The site on this bacterial Pleckstrin homology domain-containing protein from Erysipelotrichaceae poses a mixed chemical problem. Hydrophobic side chains sit among charges of both signs and exposed backbone groups, so a binder has to cover the greasy parts without stranding the polar ones.

Target sequence: MKPKGESEMADQNENPVWTLTGKTNVPVSVEAILADGERVLGAYKTIRDALVLTDRRLVLYDVEGLMGASQTIRTIPYRAIESFSIQNKGIGKEGLEILTRSQTISLKVDRSCDIDEMAKILAKSCV

Starting minibinder, 87 residues: SIRAKLGFSAEELDKVIDKVKKIKYDEDDKAKIKKEIERKDYDFLRKQMGELLEMMENNELDAFAFFADYYYLLMYAILERMEELAQ

Backbone model:
Amino acid sequence: MKPKGESEMADQNENPVWTLTGKTNVPVSVEAILADGERVLGAYKTIRDALVLTDRRLVLYDVEGLMGASQTIRTIPYRAIESFSIQNKGIGKEGLEILTRSQTISLKVDRSCDIDEMAKILAKSCV
Amino acid sequence: SIRAKLGFSAEELDKVIDKVKKIKYDEDDKAKIKKEIERKDYDFLRKQMGELLEMMENNELDAFAFFADYYYLLMYAILERMEELAQ
């Protein structure tokens, strides 16, 4: 049986939307690129990715492919964020959308994850 | 059982199943994994399952990936799919 012979490589530049479910320790590879004196204000995880908010920038730890063979660390200085929005839905997951010059970052946020904390960090940082 | 016919250790599979019971995840995210797995054939899934189980038994999953929980959920989804295909 061979109904699906297509490569996972076709979607390398697109990340699936995952749900933030809680706080996490900062990934070691993200810690390695923090500047001296840079402070982490919050670190949040999905099942395999992380969002790290520092006093200087937003950092995305994105795992790629079904097997997770590669990772990309994206950093977005707060000056590059044009807007963010919070969607509070009464029936399901909350949403956090961050518009940057290069891309829109769309996140689902489980009710157990503190979206208000994230929003306060972003509001304070994007001034 | 179908699991015994897959050729993997029952103890290894039980370890995966027990771990997944303790992992917090969104069901929509599990569904995404299952959809990607449906695009893969049995031989691919069997090879990947074997490699992941070996890494688990050698205590290498945490060293390989920051979020080892993803790999337990992945193994569980692969197991379910292999069971479906073996019926």

At the start, the binder's helix 3 and the loop before it lie against target W18 and T19. Binder F66 and helix 6 meet the target around I47, R48 and Y61, while helices 4 and 6 share target M67. All structures here are computed, as is every verdict on whether a mutation strengthens, weakens or preserves binding; nothing is measured. Mutations are always in the binder, and each step is compared with the working design, the best so far.

## Step 1: Position 30

K30->A is predicted to be very harmful. The lysine, in helix 3, has no steady contact with the target, yet the alanine variant cannot be placed with confidence. The contacts do not explain this, though an effect on the binder's own structure is possible.

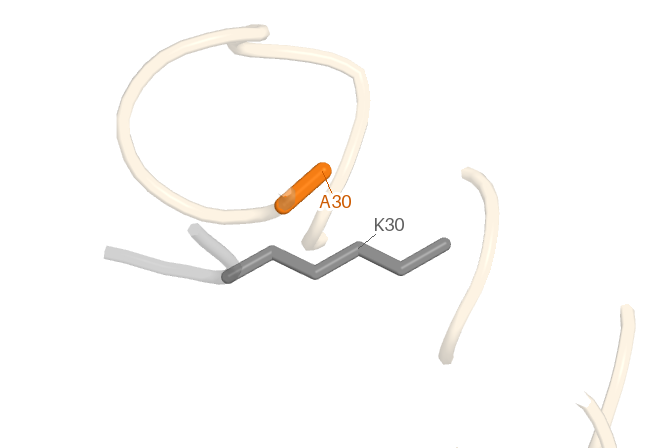
K30->A is overlaid on the earlier pose, with the old side chain gray, the new one orange and no target residue (otherwise blue) near enough to draw. In every panel, a dashed line is a polar contact in that particular model; the description keeps to bonds found in a majority of the models.

## Step 2: Positions 40, 48 and 66

K40->E/Q48->N/F66->D is predicted to be neutral, and is not kept. Binder loop residue 66 trades packing on target V26, P27 and Y61 for hydrogen bonds to T24 and the N25 backbone, plus contact with K45. Binder N48 still reaches target M67, while E40 only grazes target L66. The new polar contacts may offset the lost packing.

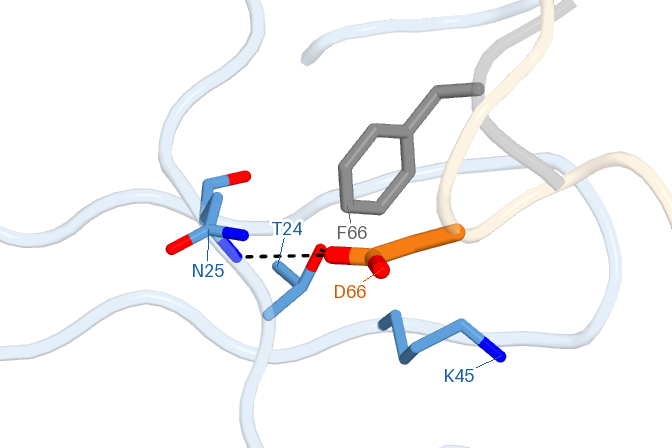
F66->D is shown with target T24, N25 and K45, the old binder overlaid on the new pose.

## Step 3: Positions 29, 37 and 70

D29->N/I37->T/Y70->D is computed to be unfavorable. In helix 6, Y70 hydrogen-bonds to target R48 and the L66 backbone; aspartate instead bonds to the R48 backbone and pairs with target K45. The pose shifts, and N29 keeps its bond to the target T19 backbone but leaves W18. Position 37 remains marginal. New salt bridges appear, but seemingly do not repay what is lost.

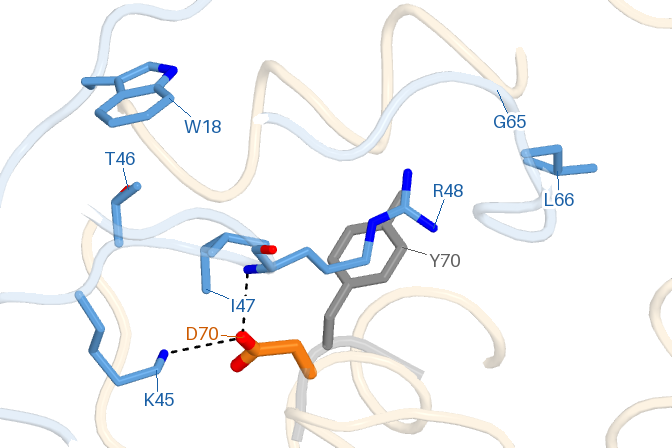
Y70->D is shown among target residues including K45, I47, R48 and L66.

## Step 4: Positions 40, 66 and 69

K40->E/F66->L/D69->S is predicted to be strongly deleterious, and yields no reliable pose. F66 normally lies on target V26, P27 and Y61, whereas D69 only brushes target I47. Since K40->E was tolerated in step 2, suspicion falls on the other two mutations or on the combination.

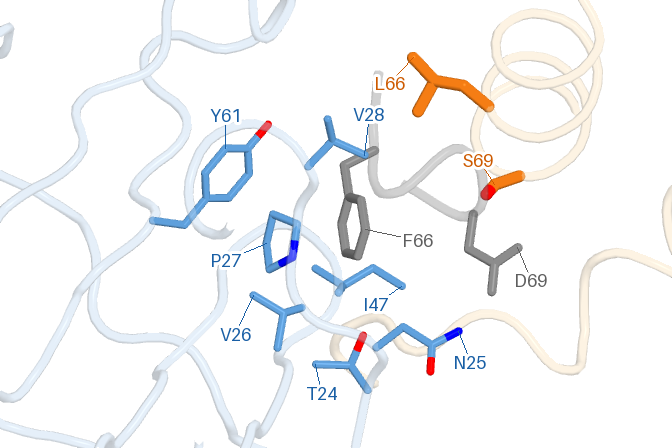
F66->L and D69->S are overlaid on the earlier pose near target V26, P27, I47 and Y61.

## Step 5: Positions 23, 44 and 52

I23->R/F44->M/L52->V is computed to be highly unfavorable. The shorter valine in helix 4 loses leucine's contact with target M67, and in the shifted pose binder Q48 leaves that methionine too. Positions 23 and 44 have little or no target contact, so replacing these hydrophobic residues may disturb the binder's own packing.

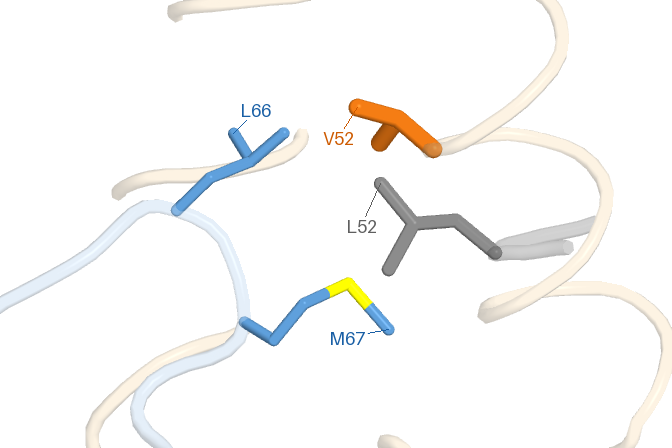
L52->V is shown beside target L66 and M67.

## Step 6: Position 26

D26->S is predicted to be helpful, and is carried forward into the working design. The loop aspartate forms a salt bridge with target K93 but also sits close to the like charge of target D110. Serine gives up both and hydrogen-bonds to target T19, while binder E36 gains a salt bridge with target R48. A small neutral hydroxyl appears to suit this spot of mixed charge better than a carboxylate.

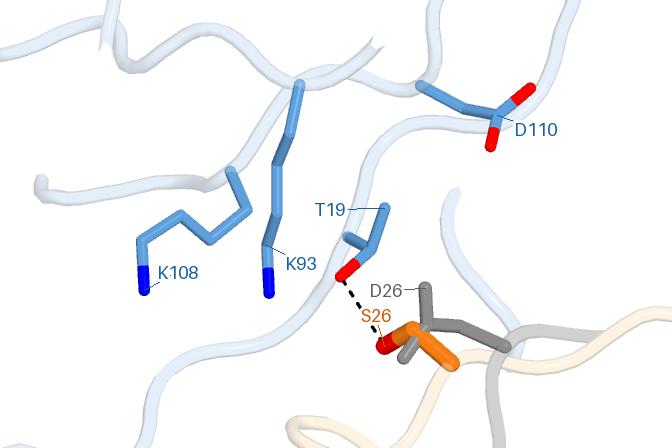
D26->S is shown with target T19, K93, K108 and D110.

## Step 7: Positions 32, 36 and 74

For K32->Q/E36->Y/L74->F, the predicted effect is severely harmful. The mutations replace a lysine lying along target P16, V17 and W18, remove the salt bridge to target R48, and enlarge the residue against target L66. Any of these could matter, and without a dependable pose they cannot be told apart.

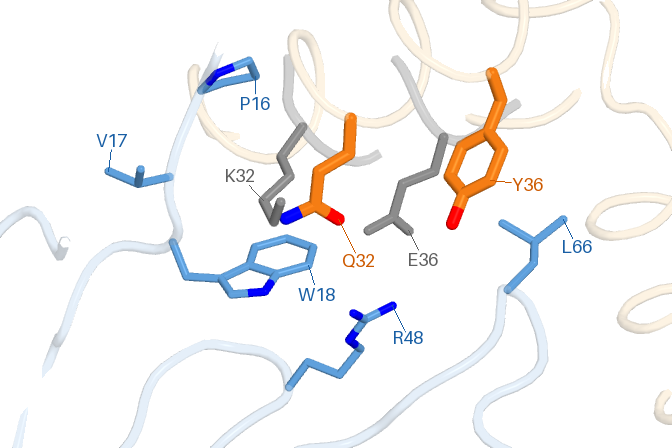
K32->Q and E36->Y are overlaid on the earlier pose with target P16, V17, W18, R48 and L66.

## Step 8: Positions 29, 32 and 70

D29->Y/K32->M/Y70->D is computed to be very unfavorable, with no convincing complex. It removes the aspartate that bonds to the target T19 backbone, the lysine beside target W18, and the tyrosine spanning target R48 and L66. Both variants with D70 fare poorly, but neither isolates it.

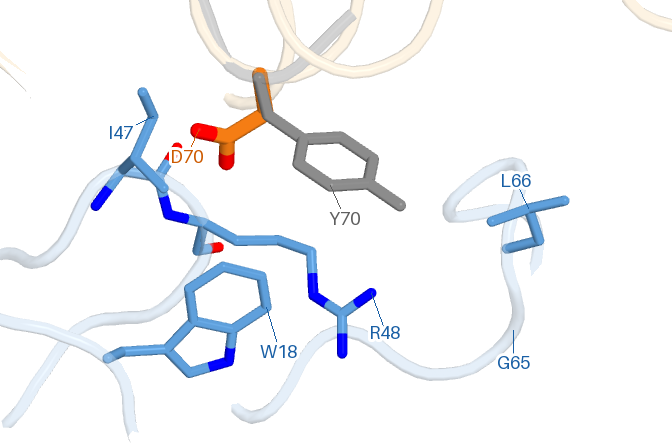
Y70->D is overlaid on the earlier pose near target I47, R48 and L66.

## Step 9: Positions 58, 61 and 67

N58->K/L61->I/F67->L is predicted to be beneficial, and all three mutations join the working design. In helix 6, F67 lies against target R48, D49 and Y61; leucine keeps R48 and meets V63 instead. Binder F66 gains target R48 and leaves P27. The smaller neighbor may let that ring settle better, but indirect effects from positions 58 and 61, which make no steady target contact, could also contribute.

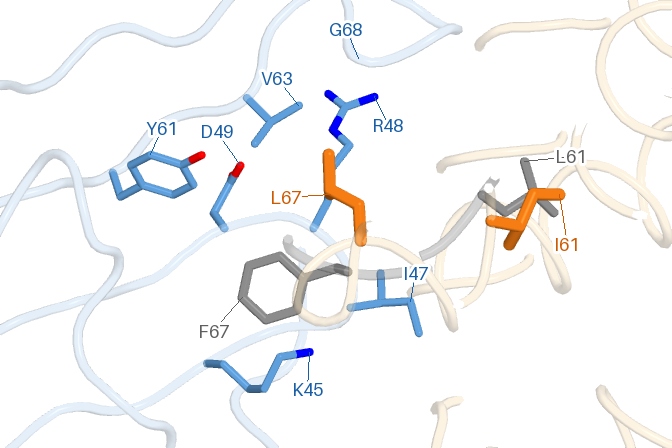
F67->L and L61->I are shown with target residues including R48, D49, Y61 and V63.

## Step 10: Position 26

S26->L is predicted to be harmful. Leucine touches target T19, T21 and D110, but cannot make serine's hydrogen bond. The pose shifts, breaking the bond from binder K24 to target S112 and the salt bridge from binder D28 to target K108. Being uncharged is apparently not enough here; small size and a hydroxyl probably matter too.

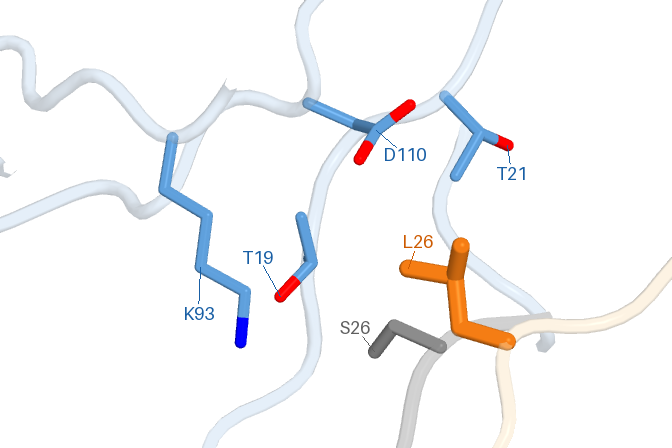
S26->L is shown with target T19, T21, K93 and D110.

## Step 11: Positions 34, 71 and 74

The computed effect of K34->V/Y71->N/L74->V is unfavorable. In helix 6, Y71 rests on target M67 and hydrogen-bonds to its backbone, while the shorter asparagine does neither. V74 still contacts target L66, and position 34 stays off the interface. Loss of the tyrosine's reach is a plausible cause, though hydrogen bonds from binder K24 and S26 also disappear.

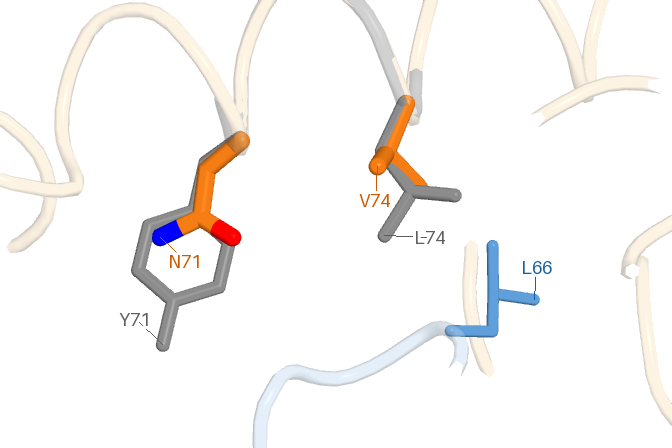
L74->V and Y71->N are shown with target L66, the old binder overlaid on the new pose.

## Step 12: Position 28

D28->H is predicted to be deleterious. The helix 3 aspartate forms a salt bridge with target K108, whereas histidine only skims that lysine and its neighbors. Binder S26 and D29 also lose their hydrogen bonds to target T19. This single mutation suggests that the charge pair helps hold the surrounding polar contacts in register.

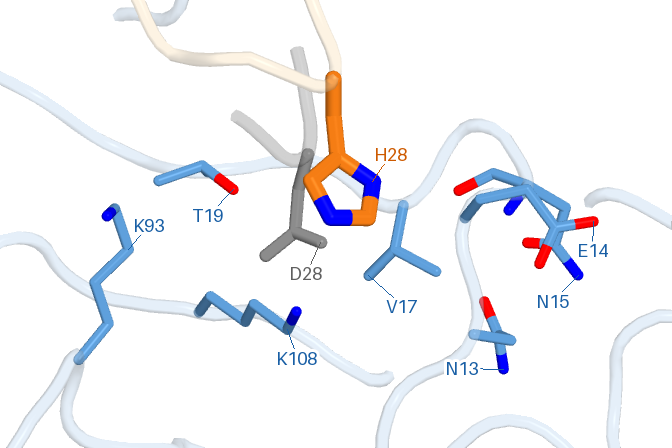
D28->H is shown among target residues including N15, V17, T19 and K108.

## Step 13: Positions 32, 33 and 48

K32->Y/I33->W/Q48->F is computed to be unfavorable. Binder Y32 finds hydrogen bonds to target T46 and D49, and F48 covers target L66 and M67. However, binder positions 29, 32 and 33 all leave target W18, and the bonds from S26 and D29 to target T19 break. The added aromatic bulk seems to pull helix 3 from its seat.

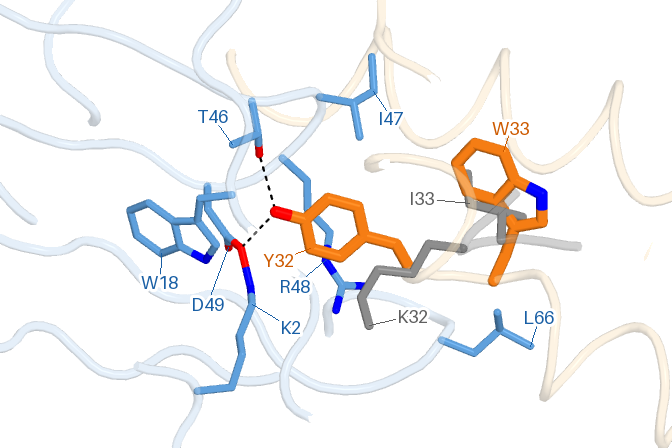
K32->Y and I33->W are shown near target W18, T46, I47 and D49, the old binder overlaid on the new pose.

## Step 14: Positions 34, 36 and 67

K34->P/E36->K/L67->I is predicted to be highly deleterious, leaving no trustworthy pose. Each mutation is a possible liability. Proline can break helix 3, K36 puts a positive charge where glutamate paired with target R48, and isoleucine changes the shape that fits against target R48 and V63.

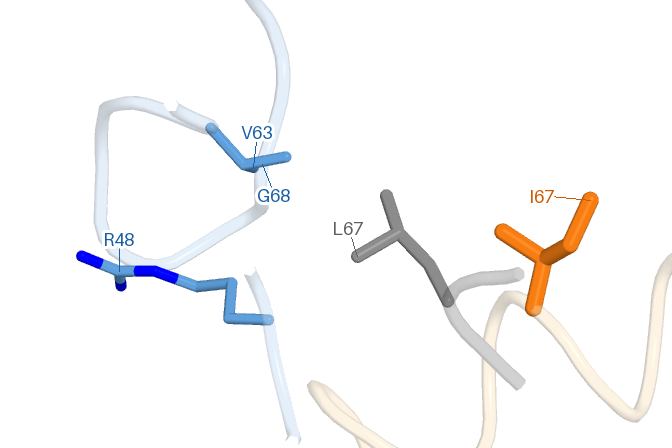
L67->I is overlaid on the earlier pose with target R48, V63 and G68.

## Step 15: Positions 29, 35 and 66

D29->W/K35->E/F66->L is predicted to be strongly harmful. The pose shifts, with W29 touching target N15, P16, I47 and R48 but losing W18 and the T19 backbone bond. E35 gives up lysine's hold on target P16 and the E14 backbone. The new leucine keeps most of phenylalanine's contacts, which points tentatively to helix 3 as the trouble.

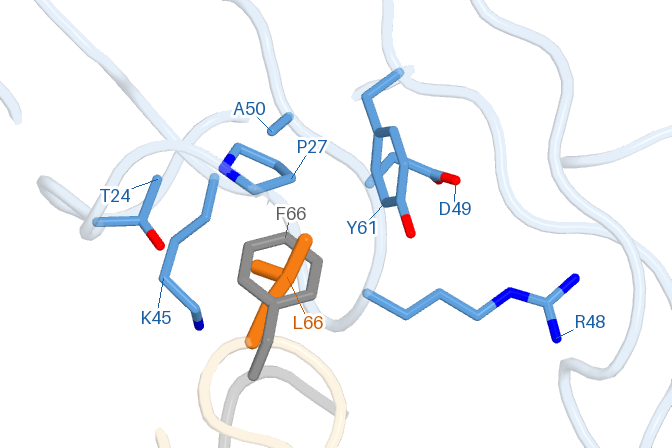
F66->L is shown with target residues including K45, R48, D49, A50 and Y61.

## Step 16: Position 29

On its own, D29->F is computed to be very unfavorable. Phenylalanine lies against target I47 and R48, but loses W18 and cannot replace the carboxylate's bond to the T19 backbone. Binder S26 also loses its bond to T19, and A31 and K32 leave target P16. The aspartate appears to anchor this whole stretch.

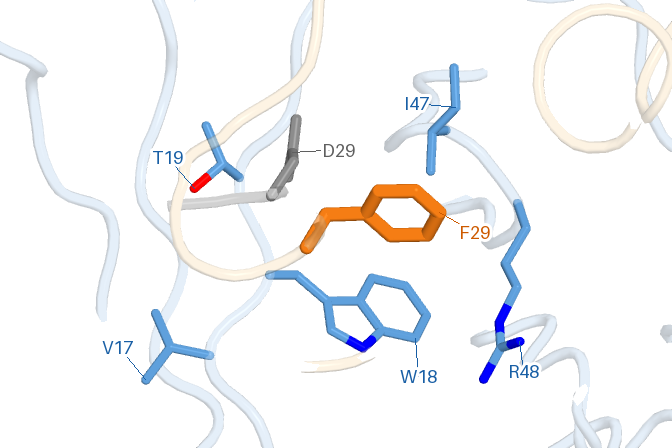
D29->F is shown with target V17, W18, T19, I47 and R48.

## Step 17: Positions 29, 51 and 74

D29->G/E51->D/L74->V is predicted to be severely deleterious. Glycine loses target W18 and the T19 backbone bond, and the shifted pose breaks the salt bridge from binder D28 to target K108. D51 loses only a faint contact with target M67, and V74 retains target L66. Bulk is thus unlikely to be the only problem at position 29, though glycine may also loosen the helix.

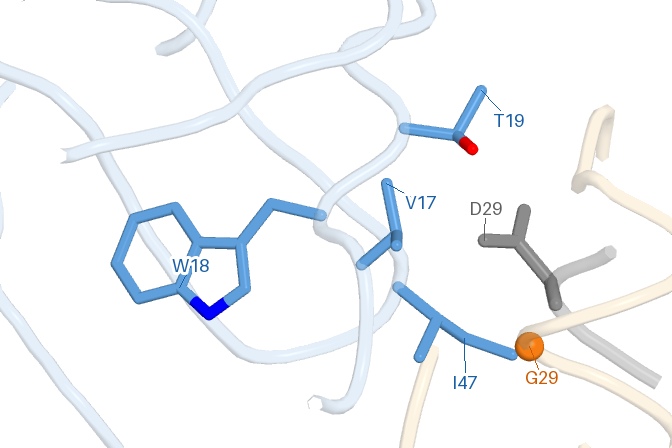
D29->G is shown with target V17, W18, T19 and I47.

## What the target wants

The best design carries D26->S/N58->K/L61->I/F67->L. It is predicted to bind far better than the starting design, with a confidently modelled interface.

Final sequence: SIRAKLGFSAEELDKVIDKVKKIKYSEDDKAKIKKEIERKDYDFLRKQMGELLEMMEKNEIDAFAFLADYYYLLMYAILERMEELAQ

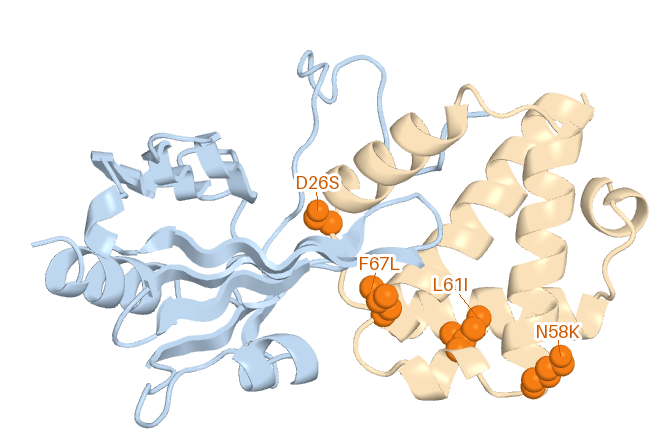
The final complex has the target in pale blue, the binder in pale orange and side chains that differ from the start as orange spheres.

The predictions favor short polar side chains at the start of helix 3 and in the preceding loop: serine at 26 for target T19, an acid at 28 for target K108, and aspartate at 29 for the T19 backbone. These have the clearest support, from single mutations. Nearby, the favored model has binder K32 and I33 on target W18, K35 at the target E14 backbone, and E36 paired with target R48.

Evidence for the other half of the interface comes from combined mutations. It favors leucine at 67 against target R48 and V63, and tyrosines at 70 and 71 that both pack and hydrogen-bond to the backbone of target L66 and M67. Binder L52 and L74 add hydrophobic cover to that loop. Position 66 keeps phenylalanine, although one variant tolerates aspartate.

The predictions argue against bulky side chains at 26 and 29, losing the charge at 28, and shortening the tyrosines. They also caution against treating residues outside the interface as free to change, since even K30->A is computed to be very unfavorable.